Biochemist: The target is an 8-oxo-dGTP diphosphatase from unclassified Candidatus Omnitrophota.

Target sequence: MKPHLDVVAGLIKQGDKILISQRKENDTFGLLWEFPGGKIEEGESLEEALKREIKEELGVEIKSKKLIHTFEDETEKLKITVYLLEGEITKGKLQALECNNFAMVSLEKLKEFELAPVDKKILHFLQCNYKATPPEEN

Starting nanobody, numbered sequentially along the chain: QVQLAESGGGLVQPGGSLRLSCSASGGIFSSYVMGWYRQAPGKQRELVASISSGLPIRTNYADSVKGRFTISRDNVEKRVYLEMNNLKPEDTAVYYCNAINLRRDYWGQGTQVTVSS

In silico complex, binder last:
Amino acid sequence: MKPHLDVVAGLIKQGDKILISQRKENDTFGLLWEFPGGKIEEGESLEEALKREIKEELGVEIKSKKLIHTFEDETEKLKITVYLLEGEITKGKLQALECNNFAMVSLEKLKEFELAPVDKKILHFLQCNYKATPPEEN
Amino acid sequence: QVQLAESGGGLVQPGGSLRLSCSASGGIFSSYVMGWYRQAPGKQRELVASISSGLPIRTNYADSVKGRFTISRDNVEKRVYLEMNNLKPEDTAVYYCNAINLRRDYWGQGTQVTVSS
Repeated sequence: MKPHLDVVAGLIKQGDKILISQRKENDTFGLLWEFPGGKIEEGESLEEALKREIKEELGVEIKSKKLIHTFEDETEKLKITVYLLEGEITKGKLQALECNNFAMVSLEKLKEFELAPVDKKILHFLQCNYKATPPEEN
Repeated sequence: QVQLAESGGGLVQPGGSLRLSCSASGGIFSSYVMGWYRQAPGKQRELVASISSGLPIRTNYADSVKGRFTISRDNVEKRVYLEMNNLKPEDTAVYYCNAINLRRDYWGQGTQVTVSS
């Protein structure tokens, strides 16, 4: 039996690009990349939690959309549930406030980044279920 | 850094009750799943109870303590508690407070609980 951690993560898009952030060196899985997010505080909806975490970590405001999918994972010490929500940046300029770095990258290029373990499951899900939007007519 | 300090252990008769407390200092307490583990002589450390950092609120209990032990937390005072009722000799162990998230894993020094007539 293991303690259970629940977190939100954002599929935060701008056009074809997806926002990822890099963990600080001294954190567990330091310098690995992740879909940004974090804890859910008492009294928050999933959307409120994601908005707060993105503003704290990256300094921007987002419009959070509905839950896309829920991921279950397990480490030697923890059971983990990740609630993946869709979002868009609405205001502000990206800053690395609580992370080492950030990037806006296409879905295809995400596989070139060293992702944290649970974020690899998210990427696999996106590759199987999310396709590039067809170009609009010229 | 987070530092954890347990208190409330002691000697109690079978059927008695104890309340363990764990105070946390440093770090962001609300970002951790809090837990109580115990280790009896000659045995491995085992999870007794855990309580999540936020929503959904999740508690887990070892089968051997369900209905007798209750975990709770106070995020304002940065404390976690274990209410232990109807104690049995097999509950005798050193009890450890634990704080864990995806980034860190912290342990207290432990408090002895002895259930003996």

Structural biologist: Nothing here is measured; all structures and effects on binding are a model's predictions.

Biochemist: What comes of S to D at position 53, R to Y at 58 and R to G at 104?

Structural biologist: Predicted affinity is much lower. In the parent, CDR2's R58 forms a salt bridge with target D6, while S53 and CDR3's R104 make only glancing contacts. The variant cannot be placed reliably, and no single edit can be blamed.

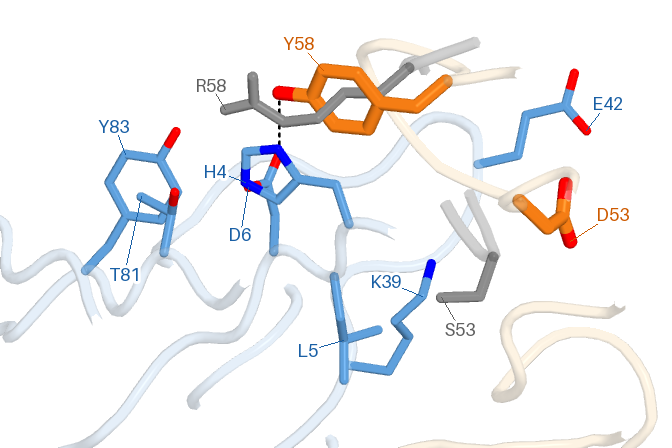
R58Y and S53D near target H4, D6 and E42, with old side chains gray, new ones orange and target residues blue. Throughout, dashed lines are the polar contacts of just the one model drawn; a bond that most other predictions lack is treated as absent in the text.

Biochemist: And P to G at position 56 with I to M at 100?

Structural biologist: That is predicted to be very damaging. CDR2's P56 rests against target D6 and Y83, and CDR3's I100 against target P3, K77 and L78. Both replacements are more flexible, which may explain why no dependable pose emerges.

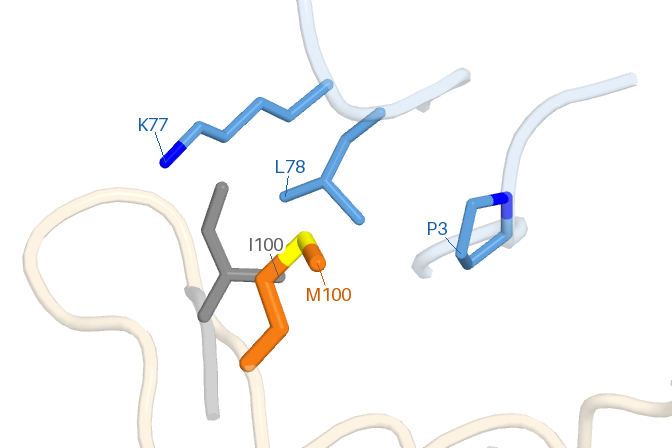
I100M beside target P3, K77 and L78.

Biochemist: What about G to V at position 54 and L to P at 102?

Structural biologist: Expect a far weaker binder, with an uncertain placement. CDR2's G54 just grazes target I40, whereas CDR3's L102 nestles against target L5 and I80. Proline could disrupt that hydrophobic contact, or valine could strain CDR2.

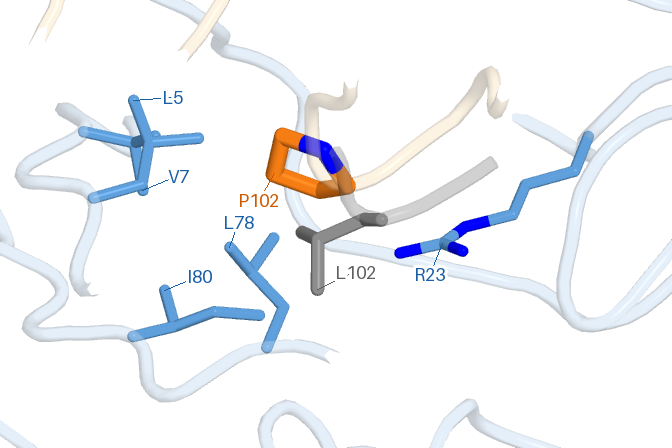
L102P with target L5, V7 and I80.

Biochemist: Suppose we take P to V at position 56 and R to H at 104.

Structural biologist: Predicted affinity is lower. Valine only brushes target D6 and Y83, and histidine loses the arginine's faint contact with target N26 to T28. Binder S30 and N75 now reach target E42, but binder R103 loses its hydrogen bonds to target T28 and salt bridge to E34, probably a poor trade.

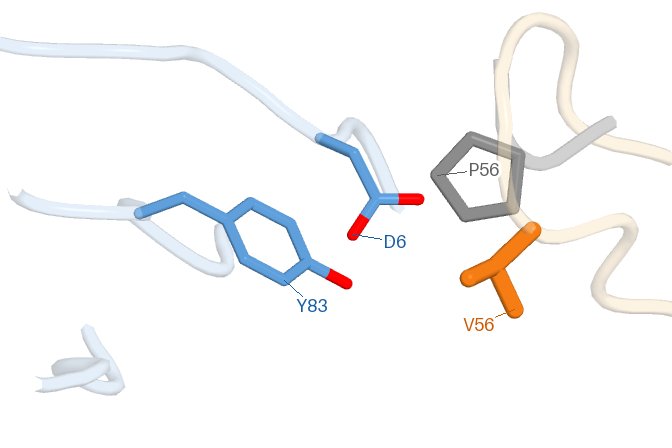
P56V next to target D6 and Y83.

Biochemist: How about V to L at position 33, L to D at 102 and D to H at 105?

Structural biologist: The set is predicted to be strongly deleterious. CDR1's V33 lies against target P3 and L5, and CDR3's D105 pairs with target K77. No credible pose remains. Putting aspartate into the hydrophobic site at 102 is one plausible cause.

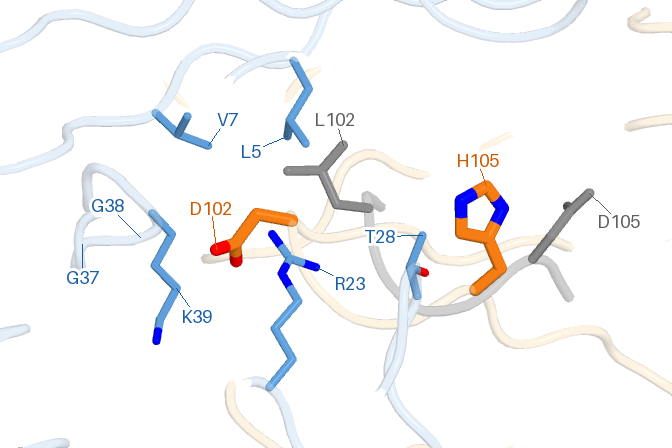
L102D and D105H, with target L5, V7 and R23.

Biochemist: And L to V at position 102 alone?

Structural biologist: It is less likely to bind, by the model, and its pose is unreliable. Valine keeps the hydrophobic character but is shorter, so I infer that this position needs enough reach to meet target L5 and I80.

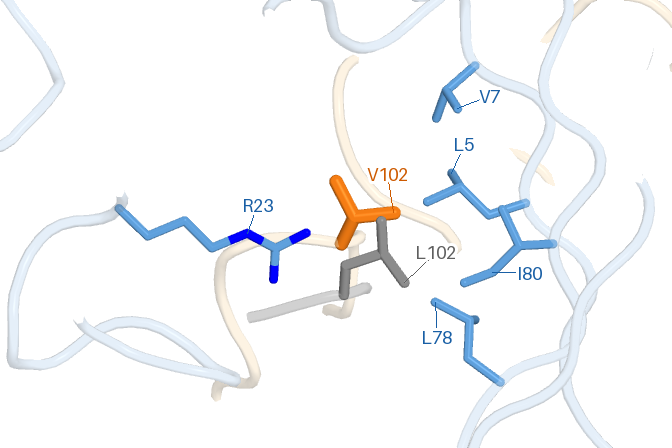
L102V facing target L5, V7 and I80.

Biochemist: What of V to L at position 33, R to M at 103 and D to G at 105?

Structural biologist: Predicted affinity falls sharply, and the placement is doubtful. CDR3's R103 forms salt bridges with target D27 and E34. The edits remove the charges behind those and the bridge to target K77, while leucine may crowd target P3 and L5.

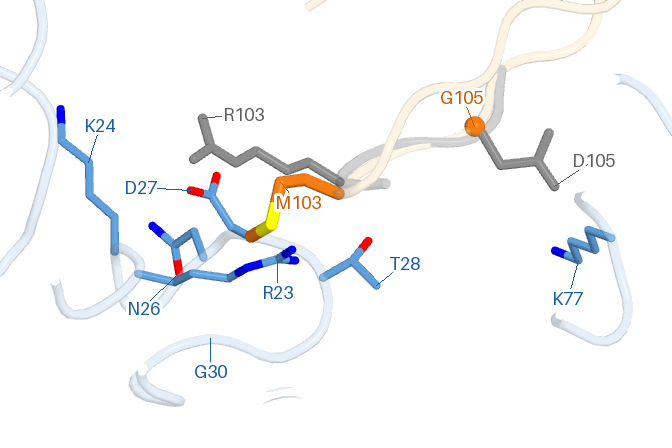
R103M and D105G laid onto the parent's pose, near target D27, T28 and K77.

Biochemist: What does S to N at position 50 do?

Structural biologist: It is predicted to be severely damaging. This small CDR2 serine sits against target P3. The variant has no trustworthy pose to inspect, but asparagine may be too large there.

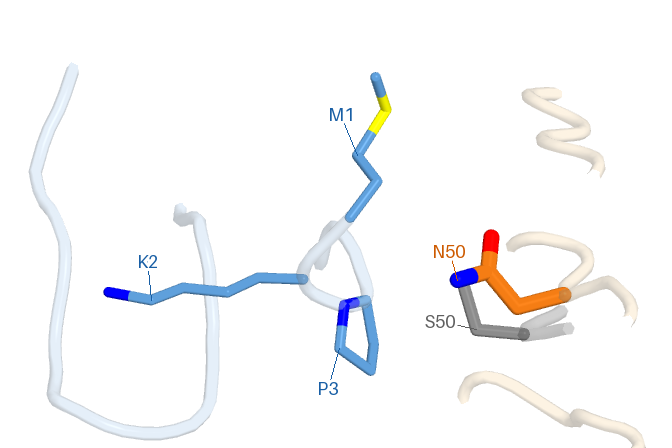
S50N by target M1, K2 and P3.

Biochemist: And I to T at position 28 with R to Y at 58?

Structural biologist: By the model, it is much less likely to bind, and no clear pose forms. CDR1's I28 only skims target K39. Tyrosine cannot keep R58's salt bridge to target D6, which may matter in this parent, though the edits are not separated.

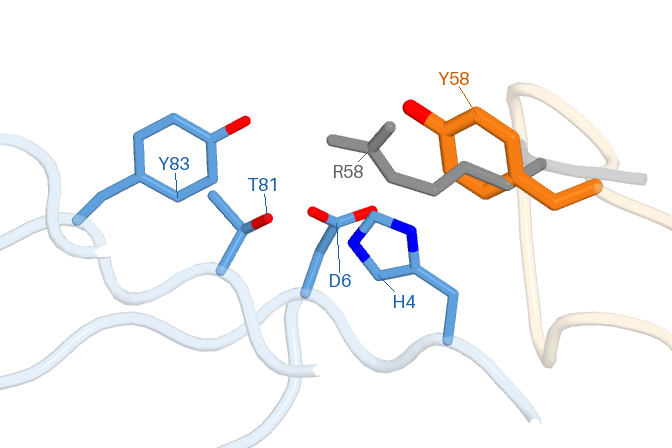
R58Y with target H4, D6, T81 and Y83.

Biochemist: How do S to T at position 30, R to Y at 58 and R to K at 103 fare?

Structural biologist: They are expected to give a much weaker binder, again without a reliable placement. CDR1's S30 hardly meets target K39. The larger changes are probably the two arginines, which face target D6, D27 and E34; lysine keeps the charge but offers fewer hydrogen bonds.

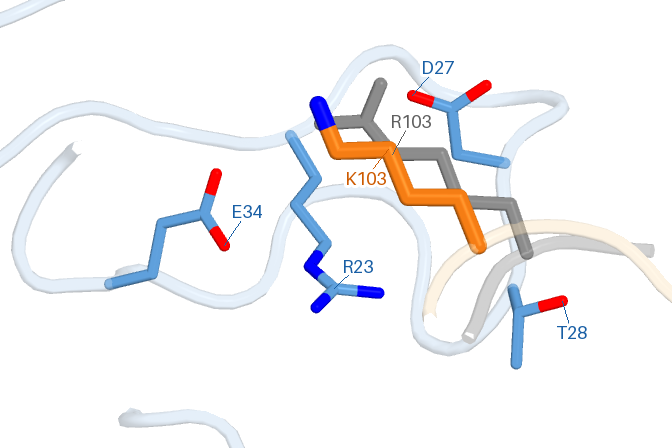
R103K among target R23, D27, T28 and E34.

Biochemist: What about L to Y at position 55 and P to R at 56?

Structural biologist: Predicted affinity is higher, and this becomes the parent. In CDR2, L55 made only light contacts, whereas tyrosine settles against target I40, L46 and Y83. R56 just brushes target D6 and Y83, and binder R103 loses its hydrogen bonds to target T28. The aromatic ring filling a hydrophobic patch is the likelier benefit, but it is not isolated.

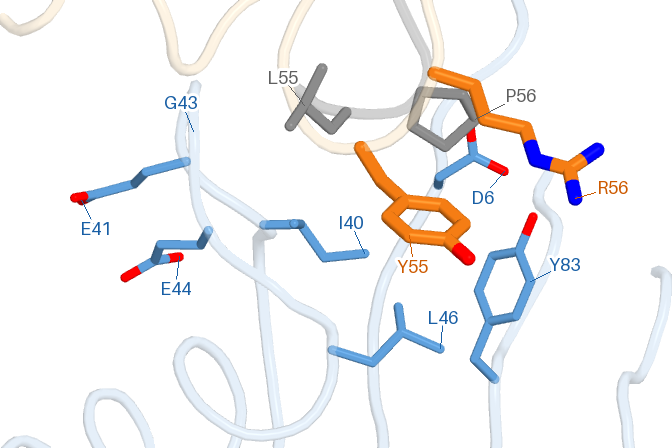
L55Y and P56R with target D6, I40, L46 and Y83.

Biochemist: And G to K at position 54 with R to K at 103?

Structural biologist: The pair is predicted to be deleterious. K54 gains a salt bridge to target E42, but K103 loses the arginine's bridge to target D27. That suggests arginine suits this acidic loop better, although losing glycine's flexibility could also cost something.

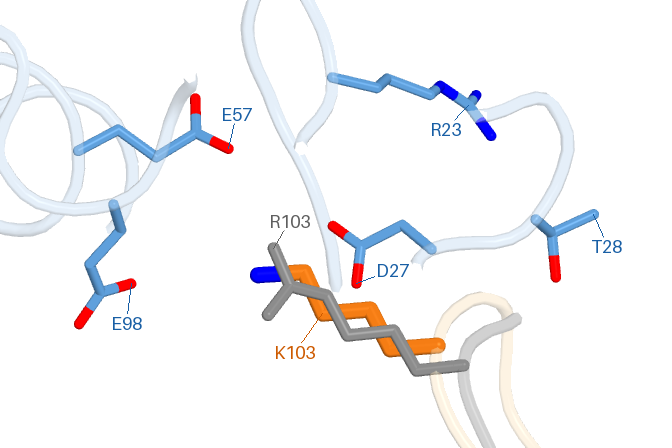
R103K near target D27, T28 and E57.

Biochemist: What happens with S to A at position 31, L to I at 102 and D to W at 105?

Structural biologist: We expect a weaker binder. CDR1's A31 still meets target K39, and I102 keeps target L5 and I80 while adding V7. Tryptophan lies against target K77 but cannot form a salt bridge, the most evident loss.

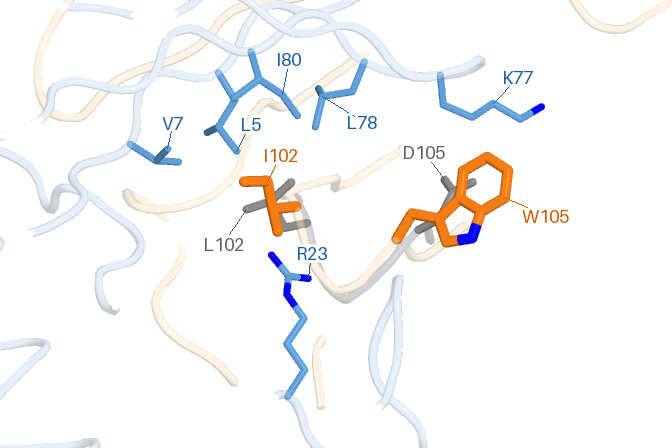
L102I and D105W with target L5, V7, K77 and I80.

Biochemist: And S to D at position 53 by itself?

Structural biologist: It is predicted to be neutral, and is not kept. Serine only grazed target E42, and aspartate puts a like charge nearby. Binder S30 gains a hydrogen bond to target K39 as binder S31 loses contact with it, so small shifts may cancel.

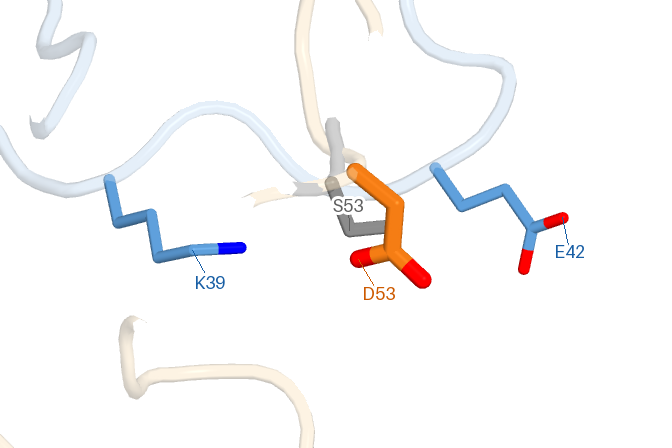
S53D beside target K39 and E42.

Biochemist: What about S to T at position 30, S to K at 31 and S to V at 52?

Structural biologist: These are predicted to be advantageous, and all three carry forward. T30 makes a backbone hydrogen bond with target K39, as does binder S53. K31 has looser contact with that lysine but approaches target E41 and E56, while CDR2's V52 lightly touches target H4, L5 and K39. Binder R56 also gains a salt bridge to target D6. The credit cannot be divided.

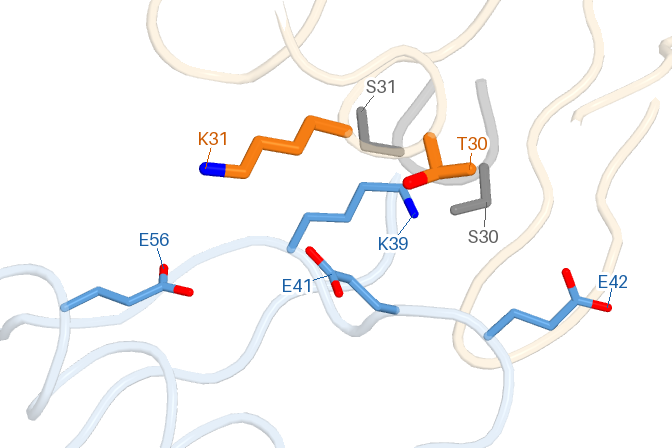
S31K and S30T with target K39, E41, E42 and E56.

Biochemist: And R to Y at position 58 on this parent?

Structural biologist: It is expected to be a stronger binder, and becomes the parent. Tyrosine gives up the salt bridge to target D6, but lies against target H4 and D6 and hydrogen bonds to the latter. Binder R56 adds hydrogen bonds with target D6 and T81. The earlier variants with Y58 carried other edits and lacked R56, so perhaps tyrosine helps once another arginine pairs with the aspartate.

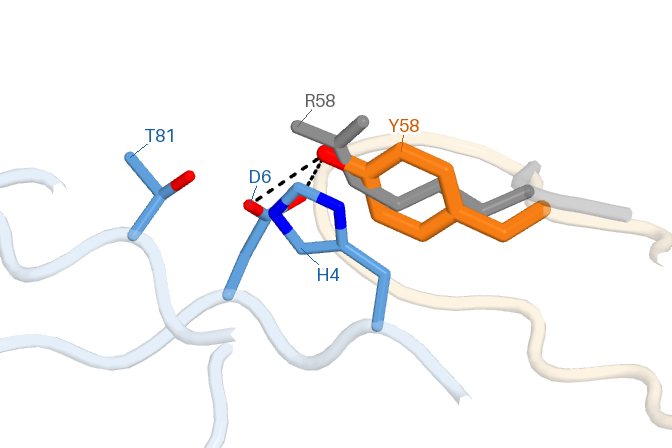
R58Y against target H4, D6 and T81.

Biochemist: What does S to N at position 50 do in this setting?

Structural biologist: Predicted affinity is far lower. Asparagine still contacts target P3, but binder L47 loses that contact, and binder R56 and Y58 each lose a hydrogen bond with target D6. Extra bulk probably displaces the neighbouring interface, consistent with the earlier result.

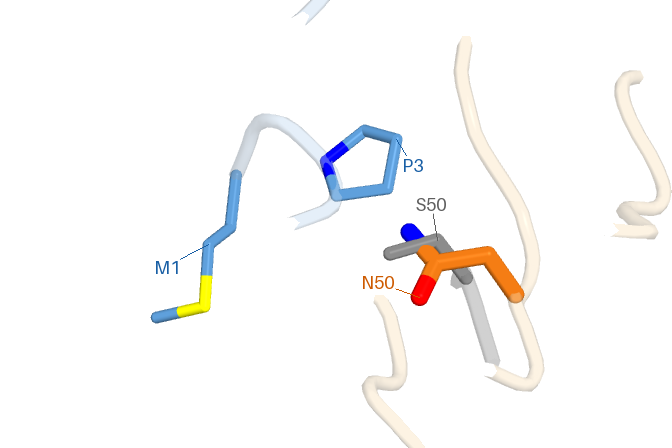
S50N next to target M1 and P3.

Biochemist: Which design is best overall?

Structural biologist: The one with T30, K31, V52, Y55, R56 and Y58. Its predicted affinity is far above the starting nanobody's, and its interface is modelled with confidence.

Final sequence: QVQLAESGGGLVQPGGSLRLSCSASGGIFTKYVMGWYRQAPGKQRELVASIVSGYRIYTNYADSVKGRFTISRDNVEKRVYLEMNNLKPEDTAVYYCNAINLRRDYWGQGTQVTVSS

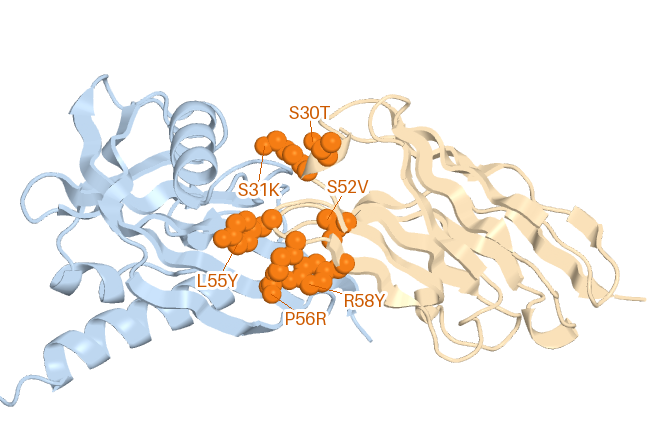
The final complex, target pale blue and binder pale orange, with side chains that differ from the start as orange spheres.

Biochemist: So what does this target want from a binder?

Structural biologist: The predictions favor close cover of its N-terminal strand, with binder V33 on target P3 and L5 and a small serine at binder position 50. In CDR2 they favor aromatic Y55 against target I40, L46 and Y83, and R56 with Y58 around target D6. In CDR1, T30 makes a backbone hydrogen bond with target K39, and K31 ends up pairing with target E53 and E56.

In CDR3, they favor hydrophobic I100 against target K77 and L78, and leucine at 102 against target V7 and I80. Charges should be complementary: binder R103 with target E34 and E57, binder R104 with target D27, and binder D105 with target K77. Several of these preferences are inferred from combined edits.

The clearest things to avoid are asparagine at binder position 50 and shortening 102 to valine. Every variant that replaced binder V33, R103 or D105 is also predicted to bind more weakly, though always with other edits present.